# Tuning a nanobody against a Streptomyces STAS domain

The target is a STAS domain-containing protein from Streptomyces, and the sequence here may cover just one domain of it. The binding site is a largely hydrophobic patch of helices and neighbouring loops, with a few positively charged side chains.

Target sequence: MYLSNYHIADRLVIEVPEIIDIANTGQVAAGLEDLLRAPAANGVVIDLRAPIITVAGLQTLLSCQRTAREHGVTLSVAADRPMVRKAFRLTGVHRTIPVHSSLADALAAA

The starting binder, a 125-residue nanobody: QVQLVESGGGSVQAGGSLRLSCAASGQSGVIVRWGWFRQAPGKEREGVAALLALIGETYYADSVKGRFTVSLDNAKNTVYLQMNSLKPEDTALYYCAATVLKYLPDGELESSEYWGQGTQVTVSA

Backbone model:
């Protein structure tokens, strides 16, 4: 799956506009992991734009976090939708993957 | 509705080991957190161990750290508590708890807590 992406300074921003679910998790994971192996950047921010995230979506991000660590790349998430941030919090995934309320905040924290 | 059934309790001498199991059943959302709690006679219920299912992180009360281990078998929807080097002060009724995450029809995200009935652990000096 093609994922729109661009650099801001030393960061790669990857846009994920769709809800990650069982039907697309493999394609989204493959797209993210391809970018994470050679991001031409010191850090990656995944910009989640969908109104919700499923458990399958969270598992996809956790797999990507493992890949990022293997390649020495930091990974964080921007999610402007409160329900997405609530899902991170209630599952504890925020303890492993930093999540921010905006792309600007995610970029500033690194 | 999720139902939790604990098993594996019993009597053991100090220094012994027991393994508790907690199996979840029923059609509901996704279990994202498991917990073990205990209540000794005349005392308040206390947390013993917890496991965050998605990230695999575990947490223990100081009184059991190094002696107890929590683990999860996702295929069986079952959490375990391995209790080693048991002491008389570990004597209690042990409860399993689970946090279930579910999206409601209106799009709101709900978390609900479910509890088992408990299994007795008795450790004699």
């Amino acid at each position: 799956m093609y994922l729109s992406n661009y650099h801001i300074a030393d960061r790669l921003v990857i846009e994920v506009p769709e809800i990650i679910d069982i039907a697309n998790t493999g394609q989204v994971a493959a797209g993210l992991e391809d970018l994470l192996r050679a991001p031409a950047a010191n850090g990656v921010v995944i910009d989640l734009r969908a109104p919700i995230i499923t458990v399958a979506g969270l598992q996809t991000l956790l797999s990507c976090q493992r890949t990022a660590r293997e390649h020495g790349v930091t990974l964080s998430v921007a999610a402007d939708r409160p329900m997405v941030r609530k899902a991170f919090r209630l599952t504890g995934v925020h303890r492993t993957i930093p999540v921010h309320s905006s792309l600007a905040d995610a970029l500033a924290a690194a | 509705q999720v139902q939790l059934v604990e098993s594996g309790g019993g009597s053991v001498q100090a220094g012994g080991s027991l393994r508790l199991s907690c199996a979840a059943s029923g059609q509901s959302g996704v279990i994202v957190r498991w917990g073990w709690f205990r209540q000794a006679p005349g005392k308040e219920r206390e947390g013993v161990a917890a496991l965050l299912a998605l990230i695999g992180e575990t947490y223990y009360a100081d009184s059991v750290k190094g002696r107890f281990t929590v683990s999860l078998d996702n295929a069986k929807n079952t959490v375990y508590l391995q209790m080693n080097s048991l002491k008389p002060e570990d004597t209690a009724l042990y409860y399993c708890a689970a946090t279930v995450l579910k999206y409601l029809p209106d799009g709101e995200l709900e978390s609900s807590e479910y509890w088992g009935q408990g299994t007795q652990v008795t450790v004699s000096a």

Every structure and every verdict on binding here comes from computation, not experiment. Residues are numbered sequentially along each chain, without an antibody numbering scheme.

At the start, all three of the nanobody's binding loops reach the target. CDR1 touches target Val55 and Thr91, CDR2 spans from Val55 to Arg95, and CDR3 lies along the helix running from Met83 to Leu90. Each trial makes one substitution in the working design, the best nanobody so far, and is judged against it.

## Ser111→Thr

How does predicted affinity respond to Ser111→Thr in CDR3? It rises. Serine makes no steady contact with the target, whereas threonine packs against target Leu90, plausibly through its extra methyl group.

Nearby, binder Glu108 gains contact with target Met83 and a salt bridge to Lys86, while binder Ile55 leaves target Gly92 and binder Tyr103 leaves Met83. The benefit may therefore extend beyond the methyl itself. Thr111 joins the working design.

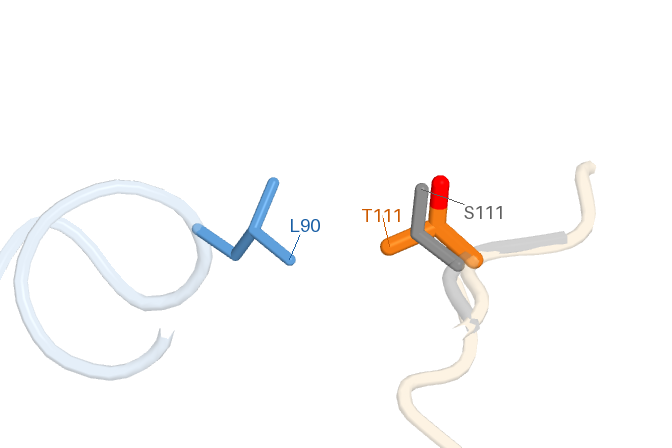
Ser111→Thr beside target Leu90, with the old side chain in gray, the new one in orange and target residues in blue. Each close-up shows one of several predicted models, with close polar atoms joined by dashes; the text follows the consensus of the predictions, so the two can differ.

## Leu109→Glu

Should Leu109→Glu in CDR3 go into affinity maturation? No; it is predicted to undermine binding severely. Leucine rests on target Met83, Lys86, Ala87 and Leu90, and its backbone hydrogen-bonds to Lys86. With glutamate, no reliable binding pose emerges, so there are no new contacts to interpret. Burying a charge against this mostly nonpolar surface is probably too costly, even with a lysine nearby.

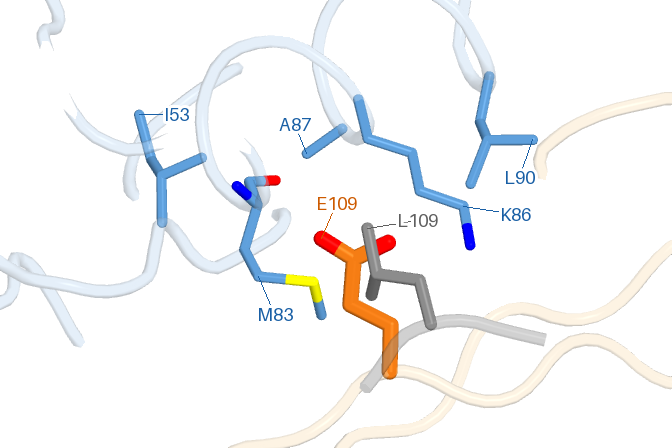
Leu109→Glu with target Ile53, Met83, Lys86, Ala87 and Leu90.

## Val32→Leu

Does Val32→Leu in CDR1 improve or worsen modelled binding? It worsens it. Valine sits against target Thr91, but leucine meets Leu90 instead. Binder Leu101 loses Leu90 and binder Leu54 loses target Val93, although binder Ile55 regains target Gly92. Leucine branches farther from the backbone than valine, and that shape may unsettle the surrounding packing.

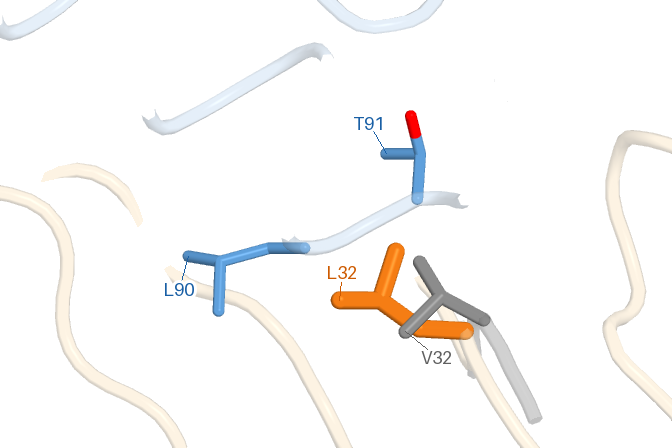
Val32→Leu with target Leu90 and Thr91.

## Thr111→Gly

What happens to predicted affinity with Thr111→Gly? It falls. Threonine presses against target Leu90, while glycine, with no side chain, only grazes it. Both serine and glycine fare worse than threonine, which suggests that this CDR3 position benefits from some nonpolar reach toward Leu90. Thr111 stays.

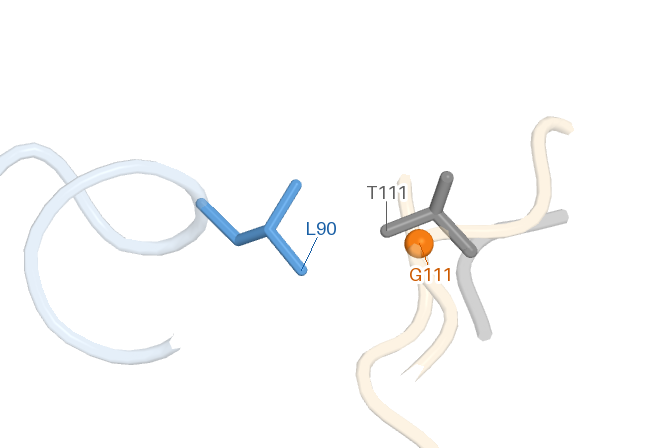
Thr111→Gly beside target Leu90.

## Leu109→Pro

Is Leu109→Pro worth carrying forward? Yes; the prediction is that it boosts binding. Proline gives up leucine's contact with target Met83 but keeps the packing on Lys86, Ala87 and Leu90, along with the backbone hydrogen bond to Lys86.

The contacts alone do not explain the gain. Proline is nonpolar, like leucine and unlike glutamate, and its ring restricts the backbone, so it may hold CDR3 in a shape that suits the helix. The working design now carries Pro109 and Thr111.

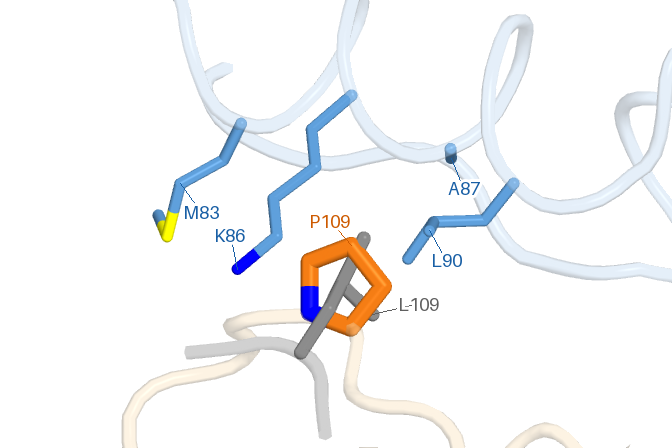
Leu109→Pro with target Met83, Lys86, Ala87 and Leu90.

## Val32→Ile

Is Val32→Ile expected to help or hurt binding? Neither; it looks neutral. Isoleucine keeps valine's contact with target Thr91 and adds Leu90. Binder Leu101 loses Leu90 in exchange, and binder Ile55 picks up target Arg95. Isoleucine shares valine's branch next to the backbone, which may be why it fits where leucine struggles. Val32 remains.

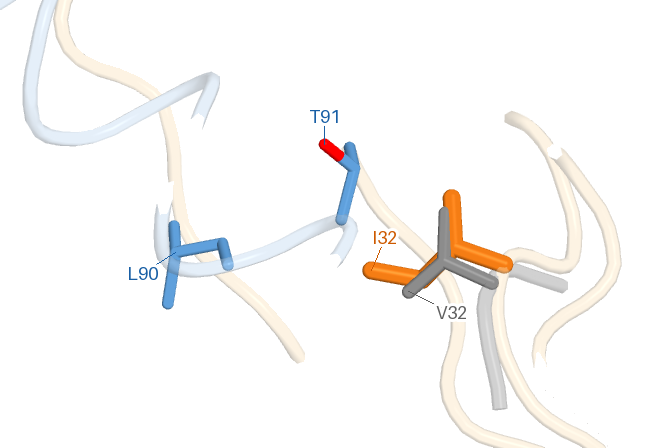
Val32→Ile with target Leu90 and Thr91.

## Gly107→Lys

Which way does Gly107→Lys in CDR3 move predicted affinity? Sharply down. Glycine brushes target Ile52 and Met83, and lysine brushes only Met83, too small a difference to explain the drop. The loop may need a backbone conformation that glycine adopts easily, or a positive charge may be unwelcome near target Lys86.

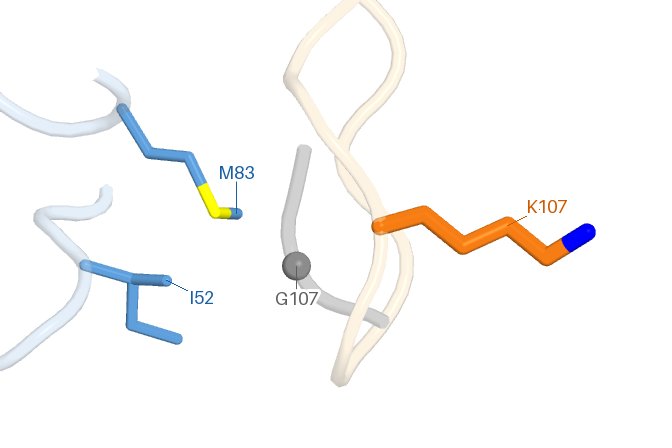
Gly107→Lys with target Ile52 and Met83.

## Asp106→Glu

Does Asp106→Glu in CDR3 belong in a matured design? It is optional; predicted binding seems unaffected. Both residues only skim target Met83. The substitution keeps the negative charge and lengthens the side chain without finding a new partner, so the working design keeps Asp106.

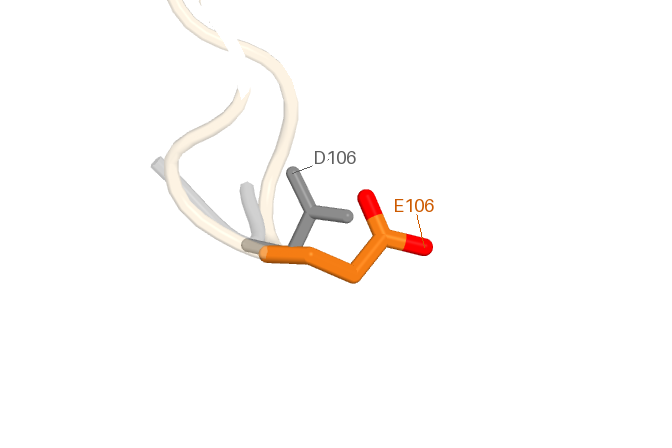
Asp106→Glu, with no target residue close enough to be drawn.

## Ile55→Trp

Does Ile55→Trp in CDR2 strengthen or weaken computed binding? It weakens it greatly. In the working design, isoleucine nestles against target Leu62, Val93 and Thr96, and tryptophan retains only Leu62.

The losses spread along the loop: binder Leu54 leaves Val93, binder Glu57 loses its salt bridge to target Arg95, and binder Tyr59 loses its hydrogen bond to the same arginine. The broad indole ring is probably too large for this spot and keeps CDR2 from seating.

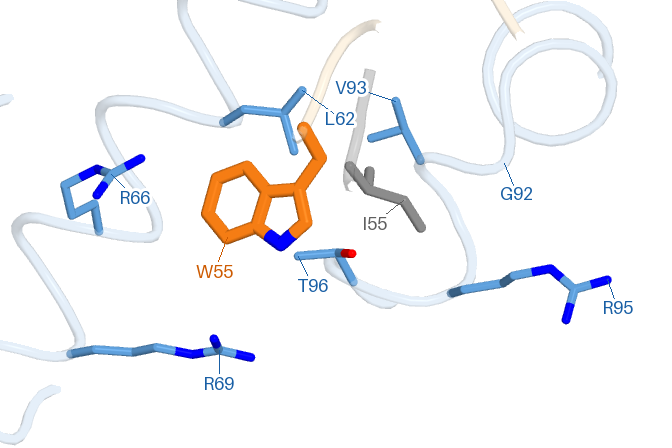
Ile55→Trp with target Leu62, Arg66, Arg69, Gly92, Val93, Arg95 and Thr96.

## Leu52→Gly

What does Leu52→Gly in CDR2 do to predicted affinity? It lowers it. Leucine lightly touches target Gly92 and Arg95, and glycine makes no lasting contact. Binder Leu54 also loses target Val93, and binder Tyr59 loses its hydrogen bond to Arg95. A new salt bridge from binder Glu110 to target Lys86 does not compensate. Bulk at position 52 seems to brace the neighbouring residues that do the binding.

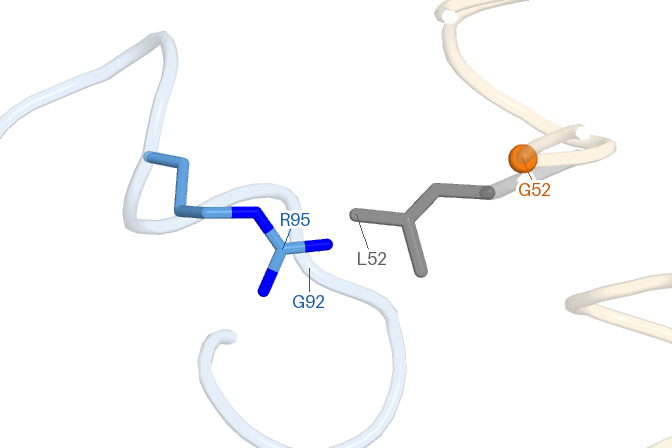
Leu52→Gly with target Gly92 and Arg95.

## Leu54→Arg

Should Leu54→Arg in CDR2 be taken forward? No; modelled binding suffers badly. Leucine fits among target Val55, Leu58, Thr91 and Val93. With arginine, the nanobody adopts a different pose, and the new residue hydrogen-bonds to the backbone of target Glu70. The likely cause is that this hydrophobic patch cannot accommodate a long, charged side chain.

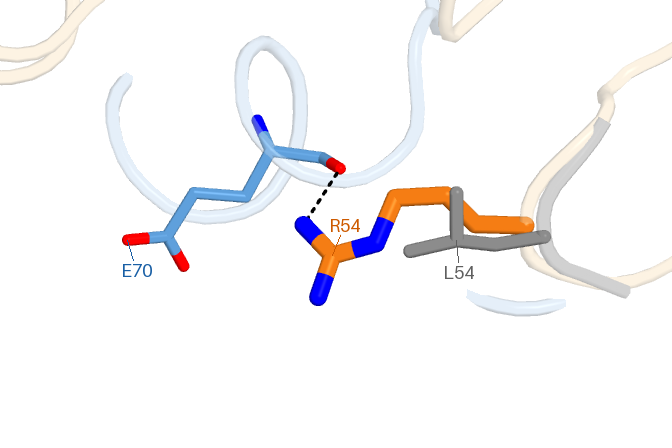
Leu54→Arg with target Glu70, showing the old binder laid onto the new pose.

## Glu108→Thr

Is predicted binding better or worse with Glu108→Thr in CDR3? It is about the same. Glutamate packs on target Met83 and forms a salt bridge with Lys86. Threonine keeps the packing but loses the bridge, while binder Ile55 gains contact with target Arg95. The salt bridge appears dispensable, perhaps because water competes for its charges. Glu108 stays.

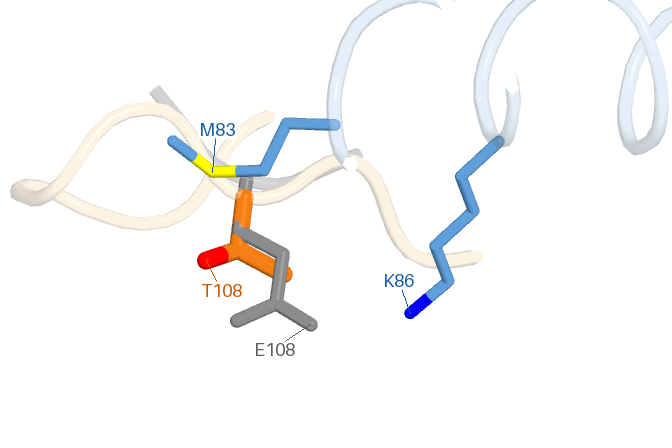
Glu108→Thr with target Met83 and Lys86.

## Val32→Leu alongside Pro109

How does predicted affinity change with Val32→Leu now that Pro109 is in place? It drops steeply. This time leucine keeps valine's contact with target Thr91, yet binder Leu54 again loses target Val93 and binder Leu101 again loses target Leu90.

The neutral isoleucine variant also loses the Leu101 contact, so the separation of Leu54 from Val93 is the more telling change. Leucine at this CDR1 position may disturb how CDR2 sits.

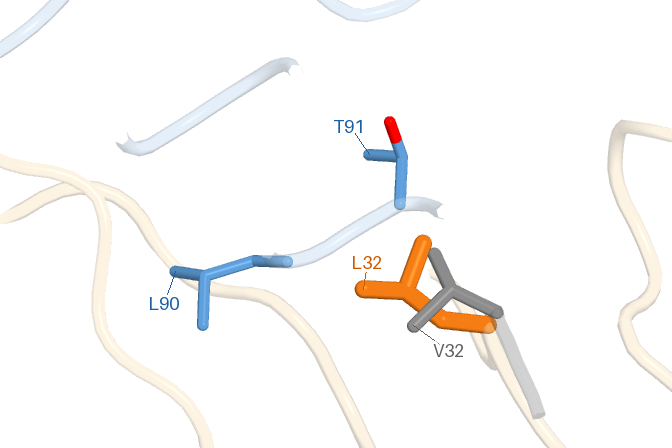
Val32→Leu in the Pro109 design, with target Leu90 and Thr91.

## Leu52→Tyr

Does Leu52→Tyr earn a place in the design? It is optional; expected binding hardly moves. Where leucine merely grazes target Gly92 and Arg95, tyrosine packs on both and hydrogen-bonds to Arg95. Binder Ile55 gains contact with both as well.

It is unclear why these additions bring no benefit. Together with the glycine result, they suggest that position 52 mainly needs enough bulk, which leucine already supplies. Leu52 is retained.

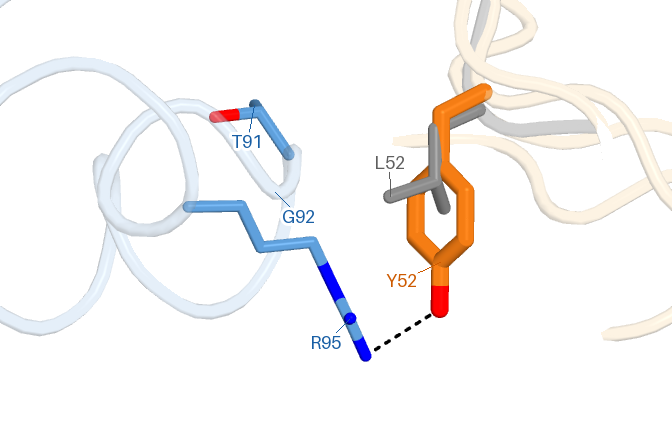
Leu52→Tyr with target Thr91, Gly92 and Arg95.

## Tyr103→Met

Does Tyr103→Met in CDR3 improve or worsen predicted binding? It worsens it. Tyrosine lies against target Ile53 and Thr54 and hydrogen-bonds to the backbone of Ile53. Methionine holds on to Thr54 alone. It lacks both the flat ring and the hydroxyl, so lost packing, the lost hydrogen bond or both could be responsible.

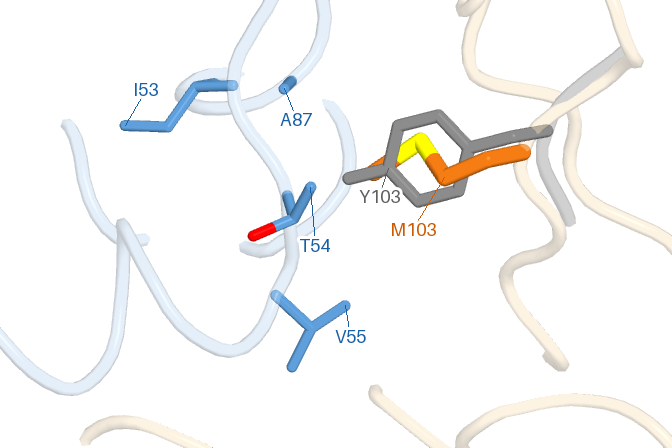
Tyr103→Met with target Ile53, Thr54, Val55 and Ala87.

## Asp106→Ser

What is the effect of Asp106→Ser on predicted affinity? It holds steady. Serine, like aspartate, makes only glancing contact with target Met83. Neither lengthening the side chain nor removing its charge matters much, which fits a position at the edge of the interface. Asp106 stays.

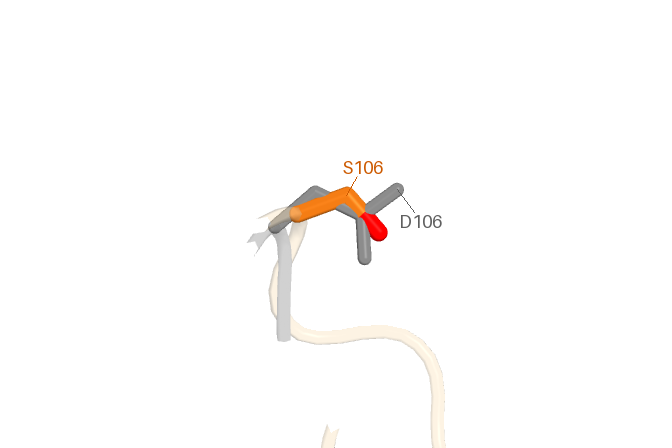
Asp106→Ser, with no target residue close enough to be drawn.

## The resulting design

The best design overall carries Leu109→Pro and Ser111→Thr, both in CDR3. It is predicted to bind far better than the starting nanobody, and its interface is modelled with confidence.

Final sequence: QVQLVESGGGSVQAGGSLRLSCAASGQSGVIVRWGWFRQAPGKEREGVAALLALIGETYYADSVKGRFTVSLDNAKNTVYLQMNSLKPEDTALYYCAATVLKYLPDGEPETSEYWGQGTQVTVSA

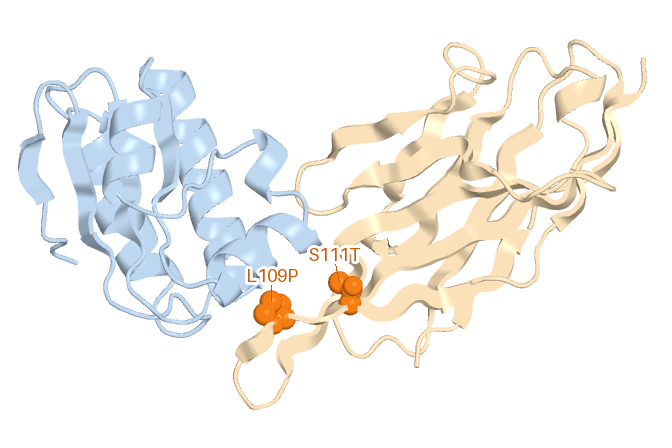
The whole final complex, with the target in pale blue, the binder in pale orange, and the side chains of binder Pro109 and Thr111 as orange spheres.

## What this target wants from a binder

The predictions favor compact, nonpolar side chains on the target's helices. In CDR2, that means Leu54 against target Val55, Leu58, Thr91 and Val93, and Ile55 against target Leu62, Val93 and Thr96. A bulky residue at binder position 52 appears to support them, while binder Glu57 and Tyr59 engage target Arg95. In CDR1, valine or isoleucine suits position 32, beside target Thr91.

In CDR3, the models prefer Pro109 against target Lys86, Ala87 and Leu90, Thr111 on Leu90, and Tyr103 reaching the backbone of target Ile53. Binder positions 106 and 108 tolerate the polar alternatives tried.

On the binder, the predictions argue against arginine at 54, glutamate at 109, lysine at 107, tryptophan at 55, leucine at 32, methionine at 103, and glycine at 52 or 111. Above all, they favor keeping charge and excess bulk off the hydrophobic patch.